# Redesigning a minibinder against the TUM protein

The target was the SOS operon TUM protein of Escherichia phage 186.

Target sequence: MDRELNEHVMIERVEMIARLTAEGTCQERDREIALNLIAEIARGNLMKNNNFSVVFSAPPVGETFAKEGKVKVNITLDKDQKIGQPVIDAFQCELTKRIQSVFPSTRVTVKKGSMTGVELMGFDKDSDREALDSILQEVWEDESWR

Starting binder: SNDDDDEELAFLKILLAYQLLQLRRYIIKLKKKPSKKVIRKIKKNLKEIFEIIKKIFKVIRRSQ

Predicted starting complex, target first:
Amino acid sequence: MDRELNEHVMIERVEMIARLTAEGTCQERDREIALNLIAEIARGNLMKNNNFSVVFSAPPVGETFAKEGKVKVNITLDKDQKIGQPVIDAFQCELTKRIQSVFPSTRVTVKKGSMTGVELMGFDKDSDREALDSILQEVWEDESWR
Amino acid sequence: SNDDDDEELAFLKILLAYQLLQLRRYIIKLKKKPSKKVIRKIKKNLKEIFEIIKKIFKVIRRSQ
């Protein structure tokens, strides 16, 4: 009962903040605060602990990406999740195949770590990020690889 | 089965982590320069985040 009420309140808070941020005439700073709050709520309520570590890597100023070996997708799975290594290996294989069919030089790694995370190096265009989004969704929804 | 729920939860968390990474990227872009294009990207991104959150709660509830 109380857990279900808390989930409804959290969903309503996220929806309200998103709607006000998207529809309102809030200042840029207030929008940034609201969106970071949504991210924190999602981490705090939906991941195993508050140690959500998504590496928000921007290249250092003045650094250029070398073409080969600098385009990467690194996925970390929470080591405390109950998922078998054969499934992890199959996921990495299928994800690598699909990503490399679109982005041939991409290095893909999937490993266990202290928390679930995704790190991207390269993929600077929005269309690249949209393609990755679609690939990730398709790999999960297609059960044939596992 | 419970194994399927555990796998679904793990991958939903990966999808959520990806969408949160994108949200942070858009926040950084918006801080540098106001943009209606970036705001539209944020709206789509938030809709996806909301749907993933709902799916995670559904999996958690049926795993009880």

Nothing was measured in a laboratory: all structures and binding effects are computed predictions.

## F11M/Y18F/K33R

On the binder's first helix, F11 lay against target V87, F91, W140 and W145, while Y18 touched a largely hydrophobic patch and hydrogen-bonded to the backbone of target R129. Binder K33, in the loop, had no steady partner. Predicted binding was unchanged, and the starting design remained the parent. M11 kept the aromatic contacts, while F18 lost the hydrogen bond and target V118 and L120. The remaining hydrophobic contacts may have sufficed.

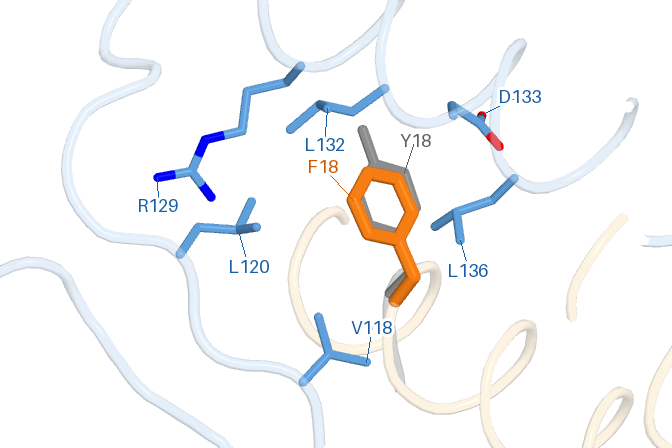
Y18F (old side chain gray, new orange) with target V118, L120, R129 and L136 (blue). Dashes in these pictures mark polar contacts in a single prediction; the text goes by what most predictions agree on, which may be fewer bonds.

## A10N/A17W/L21W

Along the first helix, A10 touched target Q81 and I83, A17 met target F52 and G117, and L21 met target V118 and L120. The predicted effect was strongly negative. The binder could no longer be placed reliably. Larger side chains probably overcrowded this face, though no single replacement could be blamed.

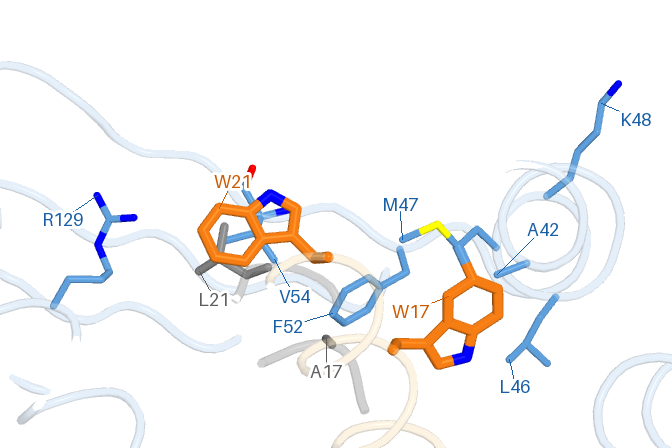
A17W and L21W with target L46, F52 and V54.

## L21I/L23M

Binder L21 rested on target V118 and L120, and binder L23 on target L35. Predicted binding was probably reduced, so the parent stayed. Both new residues kept these partners, and I21 added target V54 and V55, leaving the apparent loss unexplained.

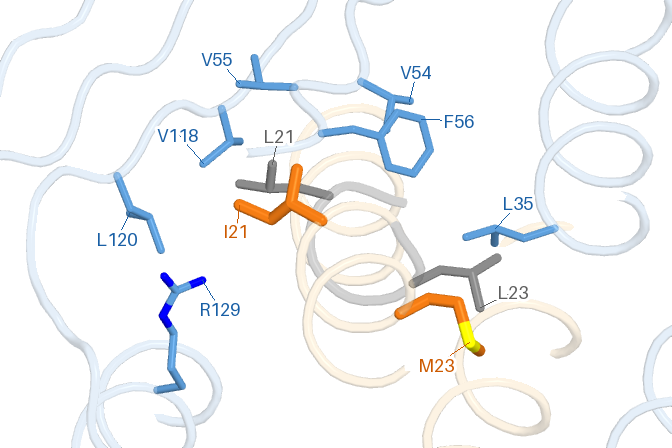
L21I and L23M with target L35, V118 and L120.

## F11L/L15F/K43I

Binder F11 faced the target's aromatic cluster, and L15 lay on target L136, Q137 and W140. On the binder's second helix, K43 grazed target A22. This design left predicted binding unchanged and was set aside. In a shifted pose, L11 and F15 held largely the same sites, and I43 reached target E15. Position 11 apparently did not need a ring.

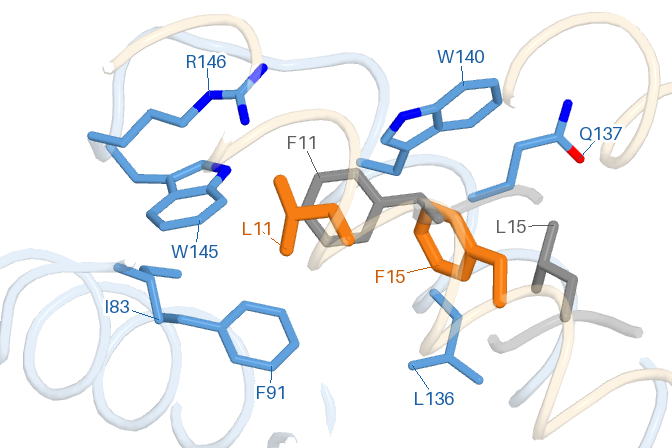
F11L and L15F with target F91, L136, W140 and W145.

## K13L/I14E/R25I

Binder K13 touched target T116, I14 nestled among target I75, L77 and F91, and R25 formed a salt bridge with target D126. These replacements were expected to reduce affinity sharply. No dependable pose emerged. A likely cause was the cost of burying glutamate's charge in a hydrophobic pocket, although the other replacements may have contributed.

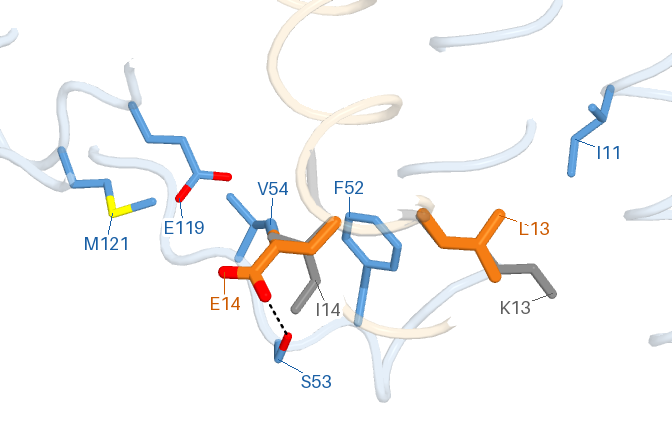
I14E and K13L with target F52, V54 and E119, the parent overlaid on the new pose.

## D6N/E48K

Binder D6 touched target K82, while E48, on the second helix, sat near the like-charged target D133. Predicted binding was improved, and this design became the parent. N6 only brushed the target, but K48 formed a salt bridge with target D133. Turning repulsion into attraction was the likelier explanation, though neither replacement was tried alone.

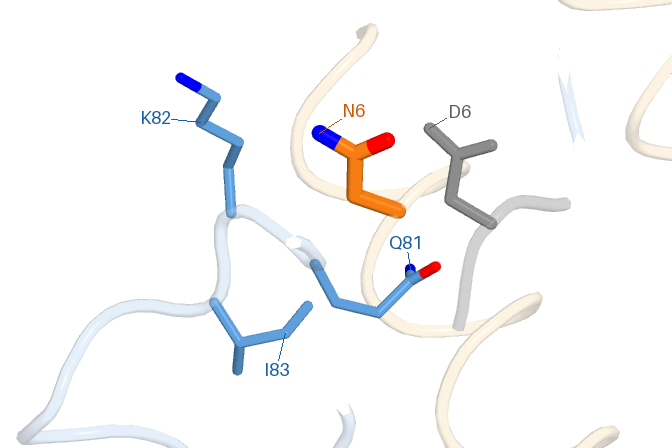
D6N with target Q81, K82 and I83.

## I28E/K31I/K43I

Binder I28 and K43 had no steady partners, whereas K31 paired with target E32. The predicted effect was neutral, and the parent was retained. E28 met target L35, I31 met target T21, C26 and R31, and I43 met target E15. These gains may have been offset by lost polar contacts, including the bridge from binder R25 to target D126.

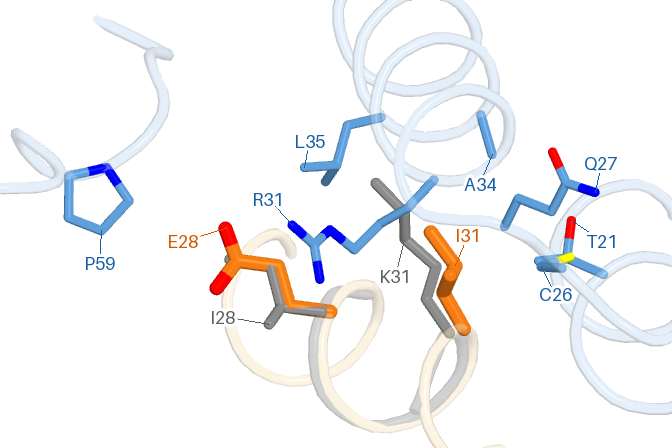
K31I and I28E with target T21, C26, R31 and L35, the parent overlaid on the new pose.

## F11K/K13L/R24E

Binder F11 sat against target F91, W140, W145 and R146, and K13 contacted target F52, Q81 and T116. Binder R24 hydrogen-bonded to the backbone of target A58. Predicted binding was greatly reduced. K11 kept only the tryptophans, L13 lost the hydrogen bond to target Q81, and E24 bonded to the target backbone at S57 and A58. A charge in the aromatic cluster was a plausible cause, but K13L had now appeared in two heavy losses.

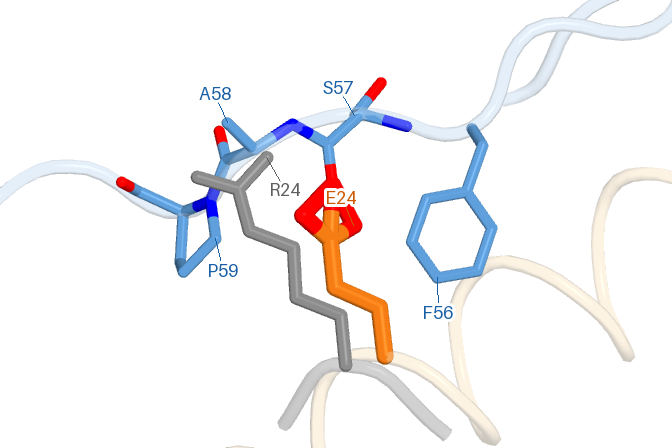
R24E with target F56, S57, A58 and P59.

## N6D/Q22E/K43F

Binder N6 skimmed the target loop around K82, Q22 hydrogen-bonded to target R129, and K43 lacked a steady contact. Expected affinity stayed about level, so nothing was carried forward. D6 touched target K82, E22 formed a salt bridge with target R129, and F43 reached target T21 and A22. Contacts lost by binder K13, A17 and R25 perhaps cancelled these gains.

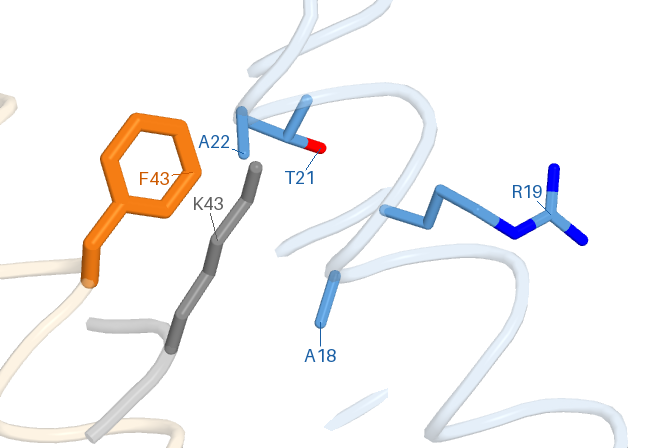
K43F with target A18, T21 and A22.

## Y18L/Q19Y/Q22W

Binder Y18 spanned target V118, L120, L132, D133 and L136, while Q19 and Q22 hydrogen-bonded to target D133 and R129, respectively. A large reduction in binding was predicted. The binder adopted a different pose, with L18 on target T116 and W140, and both Y19 and W22 against target Q137. Shrinking the tyrosine while enlarging its neighbors probably spoiled the original fit.

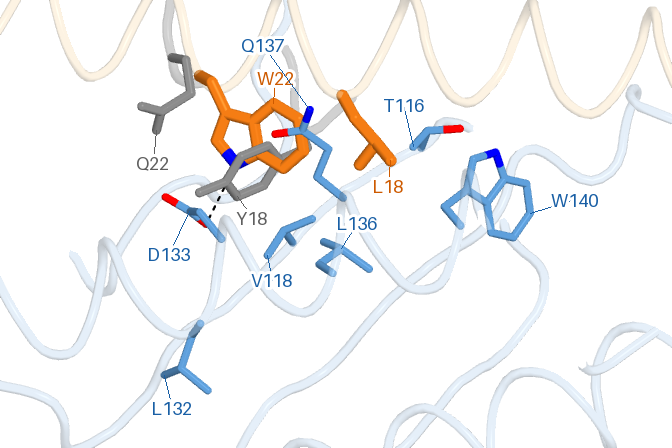
Y18L and Q22W with target T116, D133, L136 and W140.

## R25W/L30Y/F50V

Binder R25 paired with target D126 but also lay near the positive target R129. Binder L30 touched target R31, and F50 touched target I11 and V14. Predicted binding was unchanged, and the parent stood. W25 lay along target K125, D126 and R129, Y30 hydrogen-bonded to target E28 and R31, and V50 met target E15. New packing and less repulsion may have made up for the salt bridge.

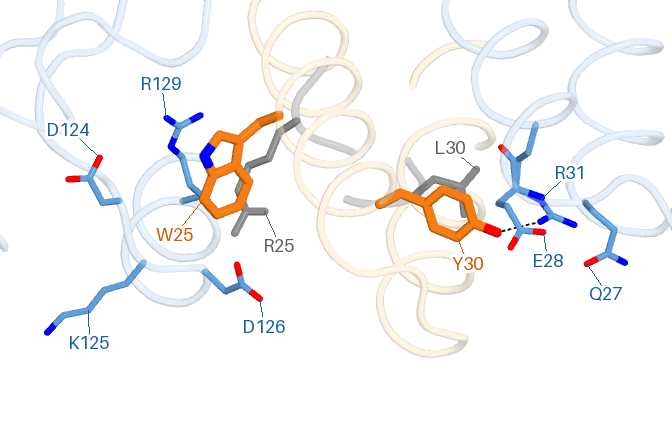
R25W and L30Y with target E28, R31, D126 and R129.

## L20W/R25Y/I39M

Binder L20 touched target F56, R25 engaged target D124, D126 and R129, and I39 touched target A22. With a neutral predicted effect, the design was not adopted. The pose shifted, placing W20 on target V14 and A18, and M39 on target R43. Y25 hydrogen-bonded to target D124 and D126, suggesting that an uncharged side chain could serve there.

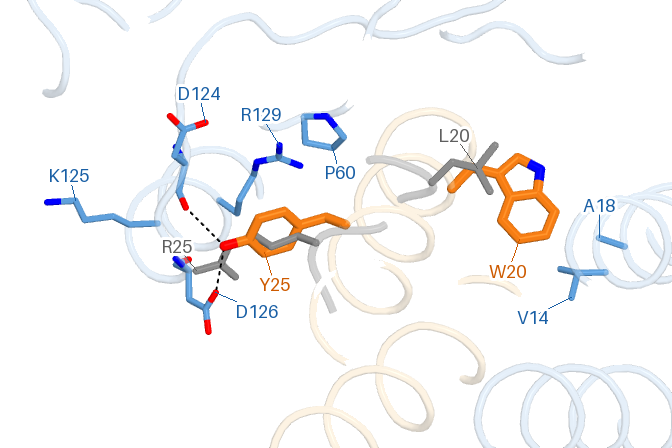
R25Y and L20W with target V14, A18, D124 and D126.

## K13F/Q22Y/R61Y

Binder K13 contacted target F52, Q81 and T116, Q22 bonded to target R129, and R61 sat near the like-charged target R3. No clear change in affinity was expected, and the parent remained. In a shifted pose, F13 touched target L46, F52 and T116, Y22 hydrogen-bonded to the backbone of target F123, and Y61 met target E4. These sites seemed to have room for rings without benefiting overall.

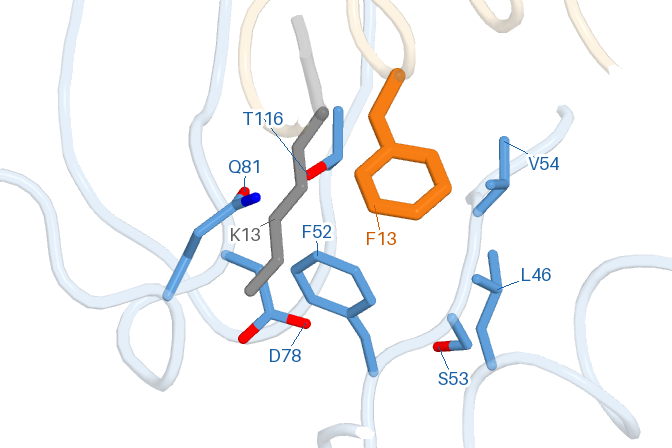
K13F with target L46, F52, Q81 and T116.

## E7I/Q22E/K43I

Binder E7 lay against target I83 and V87, Q22 hydrogen-bonded to target R129, and K43 had no steady partner. The predicted effect was slightly positive, making this design the parent. I7 kept both hydrophobic partners, E22 formed a salt bridge with target R129, and I43 touched target A18. Isoleucine plausibly suited its nonpolar neighbors better than glutamate had. Q22E and K43I had each appeared in neutral designs, which pointed toward E7I without isolating it.

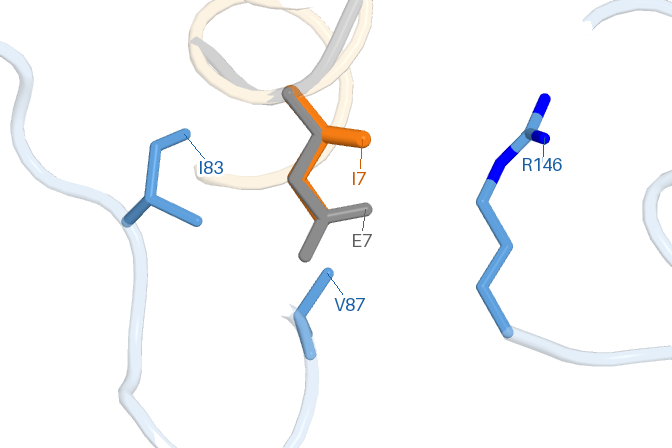
E7I with target I83, V87 and R146, the previous parent overlaid on the new pose.

## I43W/F50I

On the binder's second helix, I43 touched target A18, and F50 touched target I11 and E15. Predicted binding held steady, and neither replacement was kept. As the pose shifted, W43 spread over target A18, R19 and A22, and I50 met target V14 and E15. Both positions changed partners between designs, suggesting that they were not firm anchors.

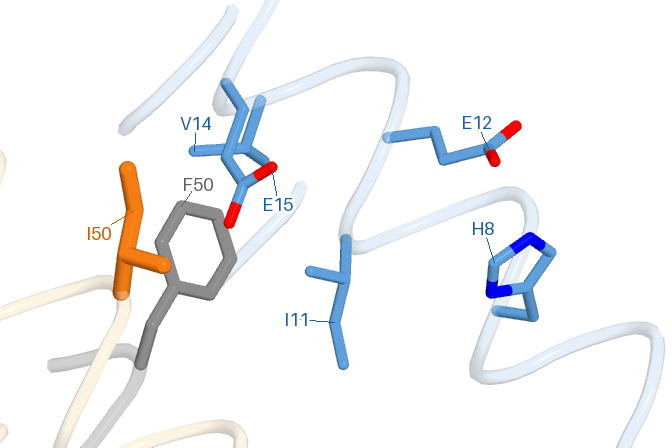
F50I with target I11, V14 and E15.

## A10I/E22I/L46I

Binder A10 touched target I83, E22 paired with target R129, and binder L46 touched target V14. Predicted binding was much reduced. In a shifted pose, I10 added target Q81 and I46 added target I38, but I22 could not form the salt bridge, and binder I7 lost target I83 and V87. Extra bulk at position 10 may have pried that end of the helix away, consistent with the earlier loss involving A10N.

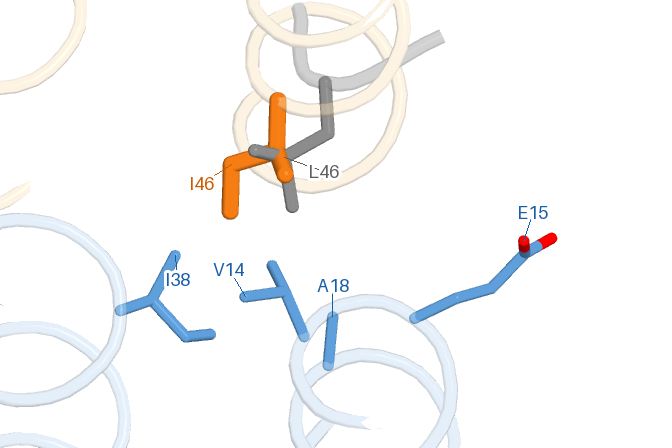
L46I with target V14, A18 and I38.

## I7E/E22I/I43K

Binder I7 rested on target I83 and V87, E22 paired with target R129, and I43 touched target A18. The predicted effect was negative, so the parent was kept. The pose shifted, with K43 meeting target L46, while E7 and I22 retained their partners. Returning a charge to a hydrophobic patch and removing a salt bridge could both have contributed.

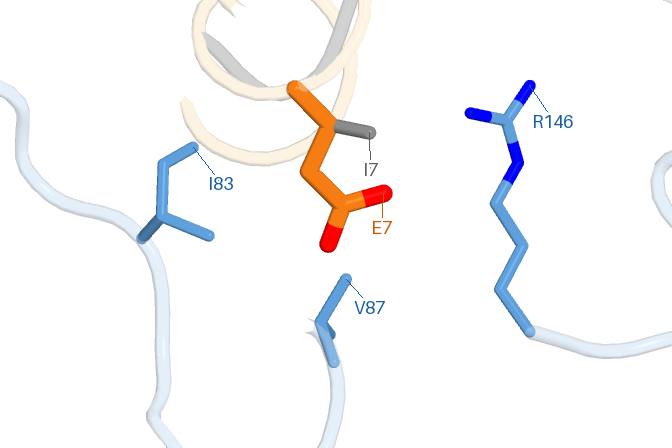
I7E with target I83, V87 and R146, the parent overlaid on the new pose.

## F11L/K29R/K44R

Binder F11 sat against target F91, W140 and W145, K29 paired with target D126, and K44 had no steady contact. These replacements were expected to enhance affinity slightly and were carried forward. L11 and R29 kept the same partners, and R44 grazed target E130. The gain may have come from a shift in pose, in which binder E8 bonded to target W140 and R146, and N6 to the backbone of target K82.

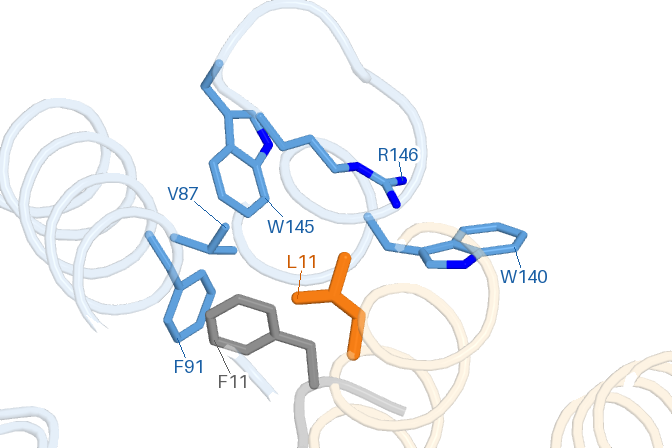
F11L with target F91, W140 and W145.

## The final design

The best design carried D6N/E7I/F11L/Q22E/K29R/K43I/K44R/E48K. Its interface was modelled with confidence, and its predicted binding was greatly improved over the start.

Final binder: SNDDDNIELALLKILLAYQLLELRRYIIRLKKKPSKKVIRKIIRNLKKIFEIIKKIFKVIRRSQ

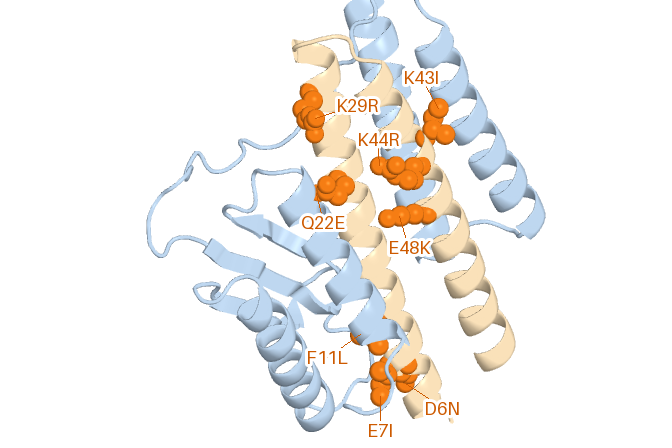
The final complex, with the target pale blue, the binder pale orange and the changed side chains as orange spheres.

## What the target wants from a binder

The predictions favored a hydrophobic stripe along the binder's first helix: I7 on target V87, L11 on target F91, W140 and W145, I14 on target I75, L77 and F91, and L15 on target L136 and W140. Binder Y18 and L21 continued it over target V118 and L120. Position 11 accepted leucine, methionine or phenylalanine, position 18 accepted tyrosine or phenylalanine, and designs fared best with small alanines at 10 and 17.

Around this stripe, the predictions favored complementary charges: binder K48 opposite target D133, E22 opposite target R129, E8 opposite target R146, and R25, R29 and K41 around target D126. Some were replaceable, since position 22 tolerated tyrosine and position 25 tyrosine or tryptophan. Varying binder positions 43 and 50 brought no clear benefit.

Because replacements came in groups, the things to avoid remained inferences: charge at binder positions 11 or 14, more bulk at 10, 17 or 21, leucine at 13, isoleucine at 22, and losing the ring at 18 while enlarging its neighbors.